# Stepwise replacements in a minibinder against Rrf2

The target, protein Rrf2 from Desulfovibrionaceae: MRCQDCLFHISRLDDFHEETMRITTKSRYATRMVLDIAVHGQHGPVLSRDIAERQDIPLKYLEKLIRELRKAGLIVSRRGPQGGHTLAIPATDITVGDIVRIMECPPKYDDCACADNDCEGCPMAEGCLTRNIWVETTRCMFEKLDSFVIGELIK

The starting design, an 86-residue minibinder: GMSSEEFVDLVYDAVEEEADGPFDPDSPEHHAITARALREHPEALPGVDPDDPEQIRILAHYMYAWANGEMTTEEFERRFYAEIGQ

Structure prediction before any mutation:
């Protein structure tokens, strides 16, 4: 949810469904991909084609998500016959909330509802009457998502 | 000189920077990046014509297979050159 969807834009409540924080297919695929790498990567790097086949994810789409996970520092990728993907940090240090933040959260001031969003840089931050509704709801959602640790889920 | 492995990495890095990746072996834009890199480093794949769109398309698919761990460097070079008639 964006700060410009505050009191001054109340007539845009119908647009709420298009710009609200949600768990999309993108987040579900990324979570399955990270879990797949955590399970199968214990014996060496995991190939994109193998993840795509096991998880029934279109390969081109999976490669886009791999790039995002790599840029965010959750996976490391190597090219070539000895290559593939591995977790960049221990599975016990990764939560489902971490993955959802990477996949769903835009720049800070474009999404009032992101857990780490303090509305810095938002022109409407001062005096925003609905901020607490979205920030607190999103915080509760991420508190729950953060309770699911990848390393615990693969046990 | 630049090896074929280093060439593939160079192209992949260029696609990430210039075209906001990932590499797509069917993308004309990524073919253009591949061709440009080959003009700059012809020693990486001797005998390949960067102005031949069919050779570049075939190269892109072999680079993709190699990068994704589907063949060794030896297989990549052998099969690629065989397919382009060299």
């Amino acid at each position: 949810m964006r700060c410009q969807d505050c009191l001054f834009h109340i007539s845009r409540l119908d647009d709420f469904h298009e710009e609200t924080m949600r768990i999309t297919t993108k987040s579900r695929y990324a979570t399955r991909m990270v879990l797949d790498i955590a399970v199968h990567g214990q014996h060496g790097p995991v190939l994109s084609r193998d993840i795509a086949e096991r998880q029934d994810i279109p390969l081109k789409y999976l490669e886009k998500l791999i790039r995002e996970l790599r840029k965010a520092g959750l996976i490391v990728s190597r090219r070539g016959p000895q290559g593939g993907h591995t977790l960049a940090i221990p599975a016990t240090d990764i939560t489902v909330g971490d993955i959802v933040r990477i996949m769903e959260c835009p720049p800070k001031y474009d999404d009032c509802a992101c857990a780490d969003n303090d509305c810095e840089g938002c022109p409407m931050a001062e005096g925003c009457l609905t901020r607490n509704i979205w920030v607190e709801t999103t915080r509760c959602m991420f508190e729950k998502l953060d309770s699911f640790v990848i390393g615990e889920l693969i046990k | 000189g630049m090896s074929s492995e280093e060439f593939v990495d160079l192209v992949y890095d260029a696609v990430e920077e210039e075209a906001d990746g990932p590499f797509d072996p069917d993308s004309p834009e990524h073919h253009a990046i591949t061709a440009r890199a080959l003009r700059e480093h012809p020693e990486a794949l001797p005998g390949v014509d960067p102005d031949d769109p069919e050779q570049i398309r075939i190269l892109a698919h072999y680079m993709y297979a190699w990068a994704n761990g589907e063949m060794t460097t030896e297989e990549f070079e052998r099969r690629f050159y065989a397919e382009i008639g060299q």

The site comprised the target's helical residues Arg49, Leu59, Lys60, Glu63, Lys64, Arg67, Arg70 and Lys71, plus Leu47, Arg79, Gly80 and Pro81 in its loops. Nothing was tested in the lab, and all structures and binding effects here are model predictions.

## Step 1: Pro22 to Ser, Gly69 to Phe

Both replacements fell in binder loops, where Pro22 rested against the target's Glu63 and Lys64, and Gly69 grazed its Leu47, Gly80 and Pro81. The pair was predicted to be severely damaging, and the starting design remained the running best.

No reliable bound arrangement emerged. Phenylalanine may have been too bulky for the glycine's spot, or serine may have loosened its loop.

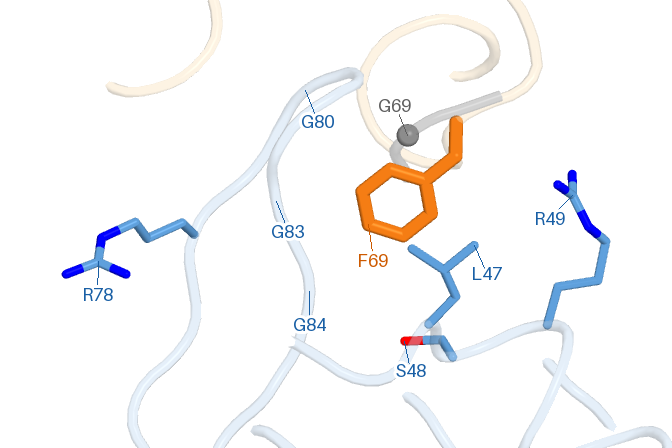
Gly69 to Phe near target Leu47, Arg49 and Gly80, with the old side chain gray, the new one orange and target residues blue. Each close-up shows one of several predicted models, with close polar atoms joined by dashes; a bond that most other predictions lack is treated as absent in the text.

## Step 2: Glu16 to Asp, Gly21 to Gln

In the binder's first helix, Glu16 formed a salt bridge with target Arg70, while Gly21, in the following loop, brushed target Arg67. The result was a predicted gain, and both replacements were carried forward.

Asp16 bridged to Arg67 as well as Arg70 and made a backbone hydrogen bond to Arg67, whereas Gln21 still only skimmed it. The shorter acid plausibly sat better between the arginines, although glutamine may have contributed.

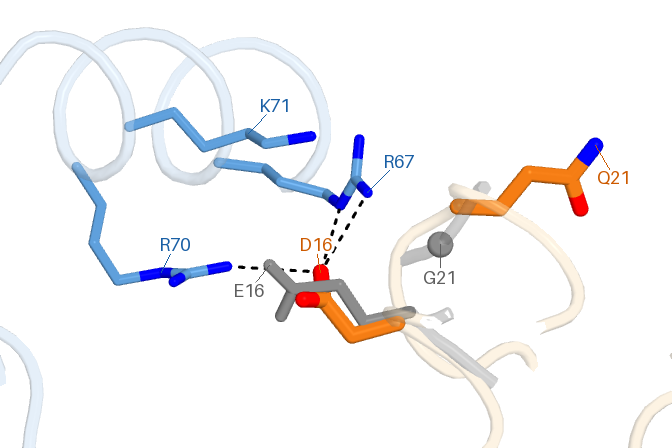
Glu16 to Asp and Gly21 to Gln, with target Arg67, Arg70 and Lys71.

## Step 3: Asp9 to Glu, Asp26 to Gln

The binder's Asp9, in helix 1, paired with target Arg79, and its loop residue Asp26 with target Lys60. Replacing them was predicted to be neutral, so the running best stood.

Glu9 kept the salt bridge and added packing against Arg79, while Gln26 lost touch with the target. The effects may have cancelled, or both may have been small.

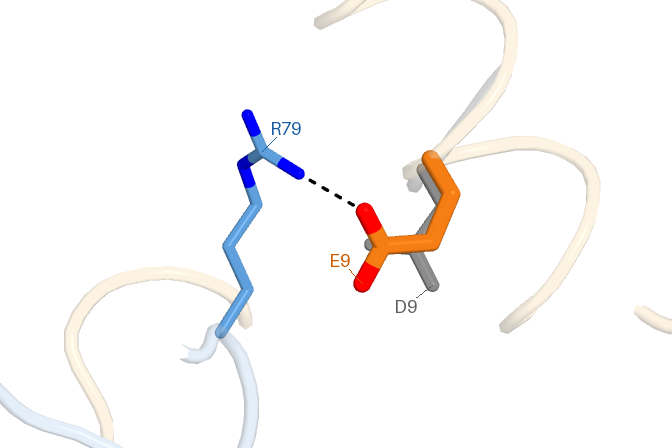
Asp9 to Glu beside target Arg79.

## Step 4: Pro25 to Glu, Asn68 to Ser

Binder loop residue Pro25 had no lasting target contact, and Asn68, in helix 3, lay lightly against the target's Leu47, Ser48 and Glu63. These replacements were predicted to be beneficial and joined the running best.

Glu25 found no steady partner, and Ser68 only grazed Leu47, so the contacts offered little explanation. Extra negative charge near a basic surface, or less crowding at 68, might have helped.

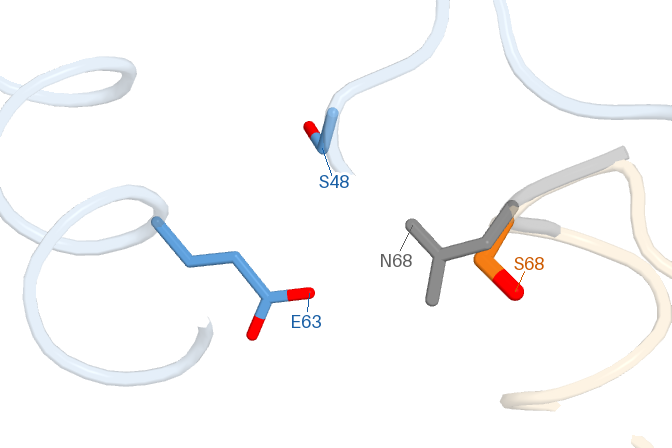
Asn68 to Ser, with target Ser48 and Glu63.

## Step 5: Asp9 to Asn, Pro22 to Val, Ala32 to Lys

The binder's Asp9 bridged to target Arg79, Pro22 lay against target Glu63, Lys64 and Arg67, and Ala32, in helix 2, had no steady partner. Together the replacements were predicted to be advantageous, and all were kept.

Asn9 hydrogen-bonded to Arg79, Val22 packed against Glu63 and Arg67, and Lys32 made no lasting contact. Binder Glu25 also gained a salt bridge with target Lys60. Removing the proline may have let the loop settle differently, but no replacement was isolated.

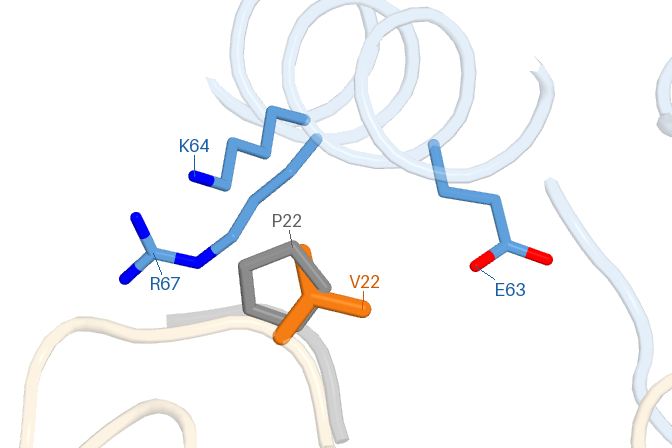
Pro22 to Val among target Glu63, Lys64 and Arg67.

## Step 6: Ser68 to Trp, Met71 to Asn

Binder Ser68 just reached target Leu47, and Met71, in the loop after helix 3, just reached target Pro81. A large predicted loss followed, and neither replacement was kept.

Trp68 packed against the target's Arg49 and Leu59 and hydrogen-bonded to its Glu63, while Asn71 still brushed Pro81. Binder Asp16 picked up target Lys71, but Glu25 lost Lys60. The big ring may have won its contacts by shifting the binder out of a better fit.

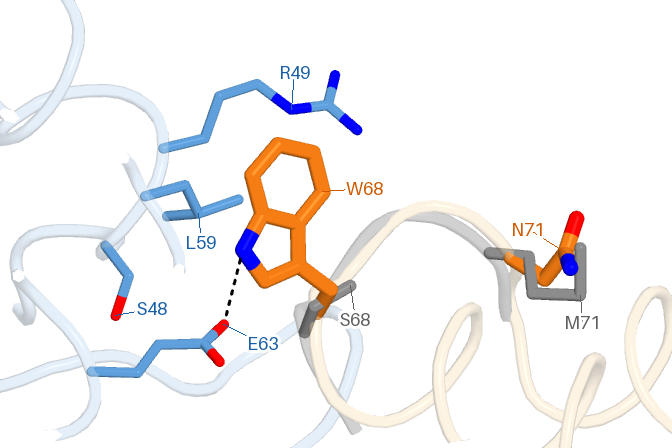
Ser68 to Trp and Met71 to Asn, with target Ser48, Arg49, Leu59 and Glu63.

## Step 7: Asp13 to Trp, Gln21 to Glu, Val22 to Trp

In binder helix 1, Asp13 held a salt bridge with target Arg79. Gln21 skimmed target Arg67, and Val22 leaned on target Glu63 and Arg67. The set was predicted to be very harmful and was dropped.

Trp13 had no steady contact, Glu21 made a backbone hydrogen bond to Arg67, and Trp22 extended the packing to target Ile66. Again binder Asp16 gained Lys71 while Glu25 lost Lys60. Giving up the Arg79 salt bridge and crowding the loop were both plausible costs.

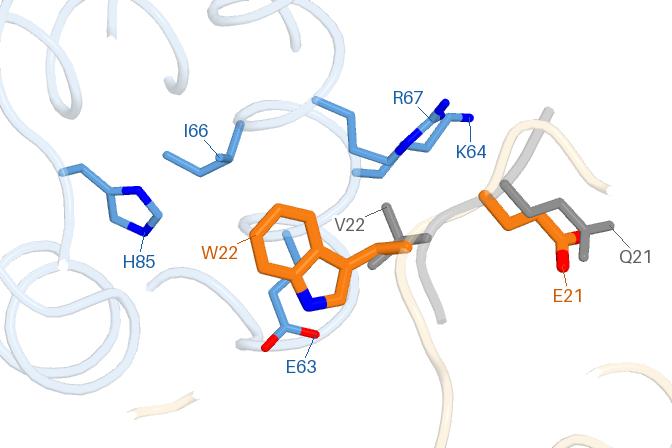
Val22 to Trp and Gln21 to Glu, with target Glu63, Lys64, Ile66 and Arg67.

## Step 8: Asn9 to Asp, Val22 to Pro, Glu25 to Pro

Binder Asn9 hydrogen-bonded to target Arg79, Val22 touched target Glu63 and Arg67, and Glu25 paired with target Lys60. Restoring the starting residues was predicted to be deleterious, leaving the running best unchanged.

Asp9 regained its salt bridge and Pro22 added packing on target Lys64, but Pro25 had no partner. The lost Lys60 pairing or a stiffer loop could have been responsible.

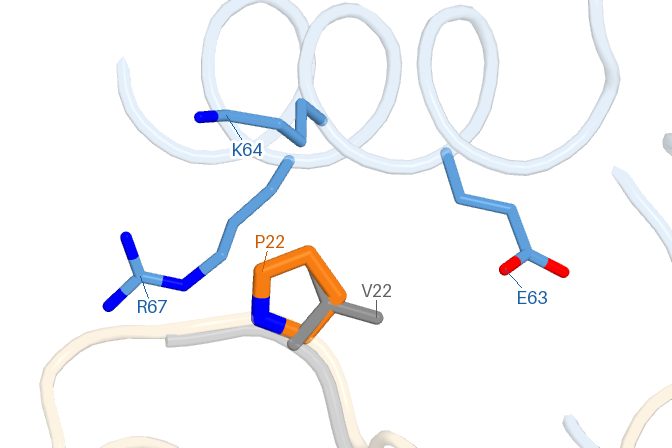
Val22 to Pro, with target Glu63, Lys64 and Arg67.

## Step 9: Gln21 to Asn, Thr73 to Asn

The binder's Gln21 made only glancing contact with target Arg67, as did Thr73, in helix 4, with target Pro81. Replacing them brought a steep predicted loss, and the variant was discarded.

Neither asparagine held the target. Binder Asp20 also lost its salt bridges with target Arg67 and Lys71, and Val22 came off Glu63. Position 21 may therefore help shape the loop that presents its neighbours, though Asn73 could share the blame.

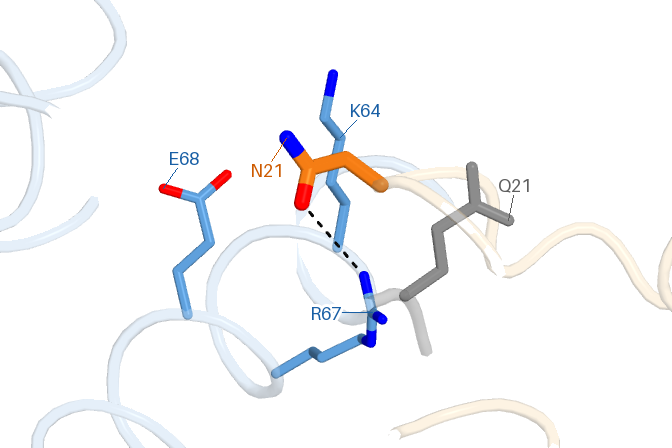
Gln21 to Asn near target Lys64, Arg67 and Glu68, with the old binder laid onto the new pose.

## Step 10: Asp16 to Glu, His61 to Met, Ser68 to Asn

Binder Asp16 engaged target Arg67 and Arg70. In helix 3, His61 had no steady partner and Ser68 brushed target Leu47. The combination was predicted to be harmful and was not adopted.

Glu16 retained only Arg70, Met61 made no lasting contact, and Asn68 grazed Leu47 and Glu63. Losing Arg67 mirrored step 2, supporting the shorter acid without isolating its effect.

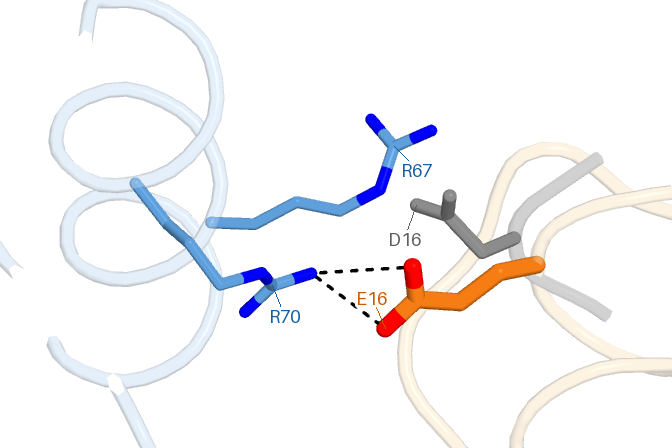
Asp16 to Glu, with target Arg67 and Arg70.

## Step 11: Leu45 to Ile, Ile58 to Ala

Neither the binder's loop residue Leu45 nor Ile58, in helix 3, touched the target steadily. Their replacement was predicted to be harmless, and the running best stayed.

The new residues also remained off the interface, which probably explained the lack of effect.

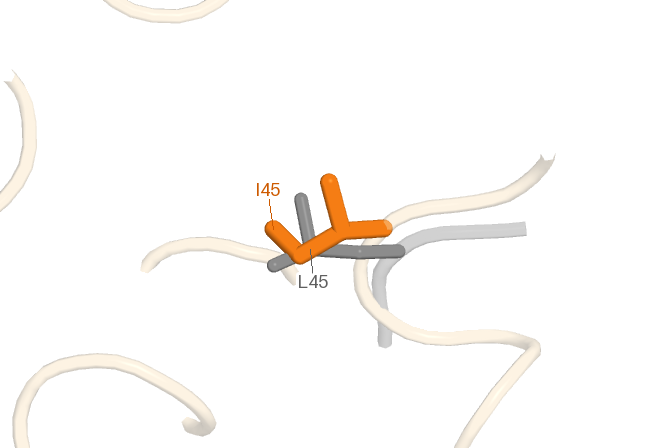
Leu45 to Ile, with no target residue close enough to draw.

## Step 12: Asp16 to Val, Glu70 to Gln

Binder Asp16 bridged target Arg67 and Arg70. Loop residue Glu70, paired with target Arg49 at the start, by now scarcely reached it. Removing both charges was predicted to be strongly deleterious, so neither replacement was retained.

Val16 lost hold of the target, while Gln70 packed against Arg49. Binder Asp20 lost target Lys71, and Val22 lost Glu63. Valine cannot pair with arginine, making position 16 the likelier cause.

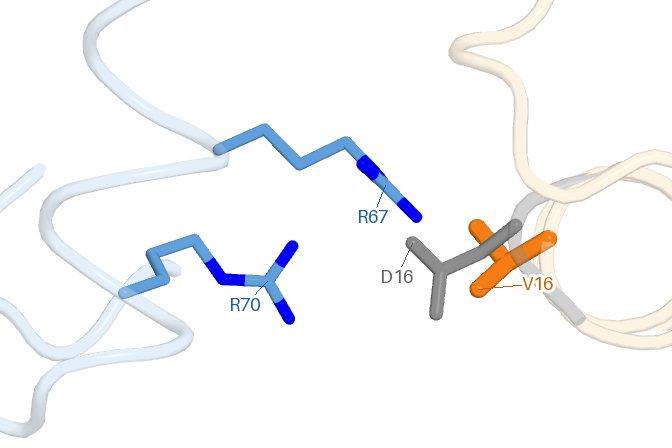
Asp16 to Val, with target Arg67 and Arg70.

## Step 13: Ser4 to Ile, Asn9 to Asp, Val22 to Asp

Ser4, in binder helix 1, had no steady partner, Asn9 hydrogen-bonded to target Arg79, and Val22 rested on target Glu63 and Arg67. The outcome was a heavy predicted loss, and the running best held.

Ile4 stayed clear of the target. Binder Asp9 and Asp16 bridged to Arg79, and Asp22 to target Lys64 and Arg67, but Asp20 lost Arg67 and Lys71. The new acid at 22 may have competed with Asp20 while giving up the packing on Glu63.

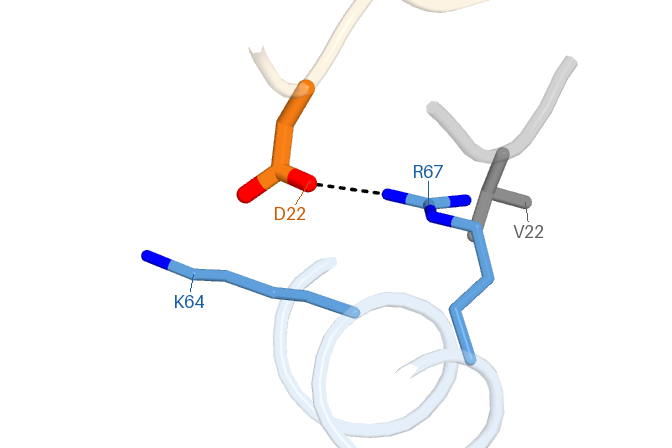
Val22 to Asp beside target Lys64 and Arg67, with the old binder laid onto the new pose.

## Step 14: Asp20 to Asn, Tyr64 to Ser, Gly69 to Leu

Binder Asp20 bridged target Arg67 and Lys71, with a backbone hydrogen bond to Arg67. Tyr64, in helix 3, packed against and hydrogen-bonded to target Glu63, and Gly69 skimmed target Gly80 and Pro81. The set was predicted to be highly damaging and was left behind.

The binder docked differently. Asn20 had no steady contact, Ser64 grazed target Lys60, and Leu69 lay against target Arg79 and His85, with a backbone hydrogen bond to Gly80. Lost anchors, added bulk or both could have moved it.

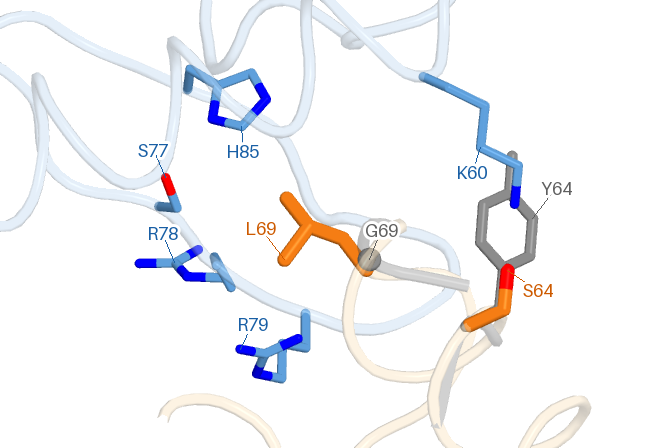
Gly69 to Leu and Tyr64 to Ser, with target Lys60, Arg79 and His85 and the old binder laid onto the new pose.

## Step 15: Tyr64 to Phe, Ala67 to Arg

In binder helix 3, Tyr64 held target Glu63, while Ala67 sat against target Arg79 and shared a backbone hydrogen bond with target Gly80. This pair gave a large predicted loss and was not kept.

The complex could not be modelled with confidence. Phenylalanine lacks tyrosine's hydrogen-bonding hydroxyl, and arginine would bring bulk and like charge beside Arg79, so either might have disrupted docking.

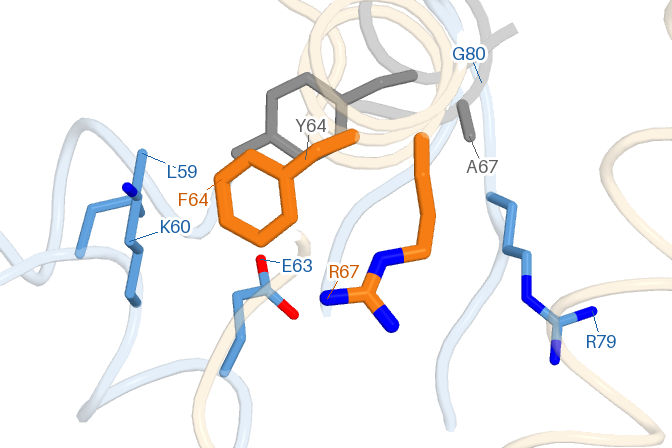
Ala67 to Arg and Tyr64 to Phe, with target Lys60, Glu63, Arg79 and Gly80.

## The resulting design and what the target wants

The overall best was the design from step 5: GMSSEEFVNLVYDAVDEEADQVFDEDSPEHHKITARALREHPEALPGVDPDDPEQIRILAHYMYAWASGEMTTEEFERRFYAEIGQ

It carried Asp9 to Asn, Glu16 to Asp, Gly21 to Gln, Pro22 to Val, Pro25 to Glu, Ala32 to Lys and Asn68 to Ser. Its interface was confidently modelled and represented a large predicted gain over the start.

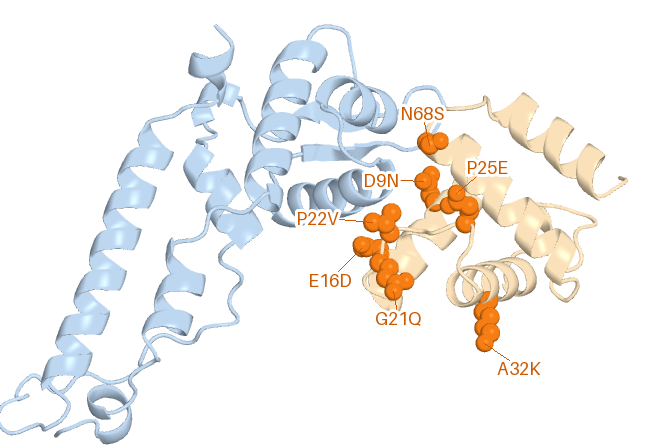
The final complex, with the target pale blue, the binder pale orange and side chains differing from the start as orange spheres.

The predictions favored binder acids placed to meet the target's basic residues: Asp13 at Arg79, Asp16 between Arg67 and Arg70, Asp20 at Arg67 and Lys71, and Glu25 at Lys60. Binder position 9 could meet Arg79 with either an amide or an acid.

They also favored a compact nonpolar binder residue at 22, supported by Gln21, and Tyr64 against target Glu63. The binder's Tyr12, Trp66 and Ala67 packed against the target's Arg79 loop, although the first two were never varied.

Since replacements always came in groups, the warnings apply to combinations. The predictions disfavored designs with bulky side chains at binder positions 22 or 67 to 69, an extra acid at 22, a changed Tyr64, or no charge at 13, 16 or 20, even when those designs made new contacts.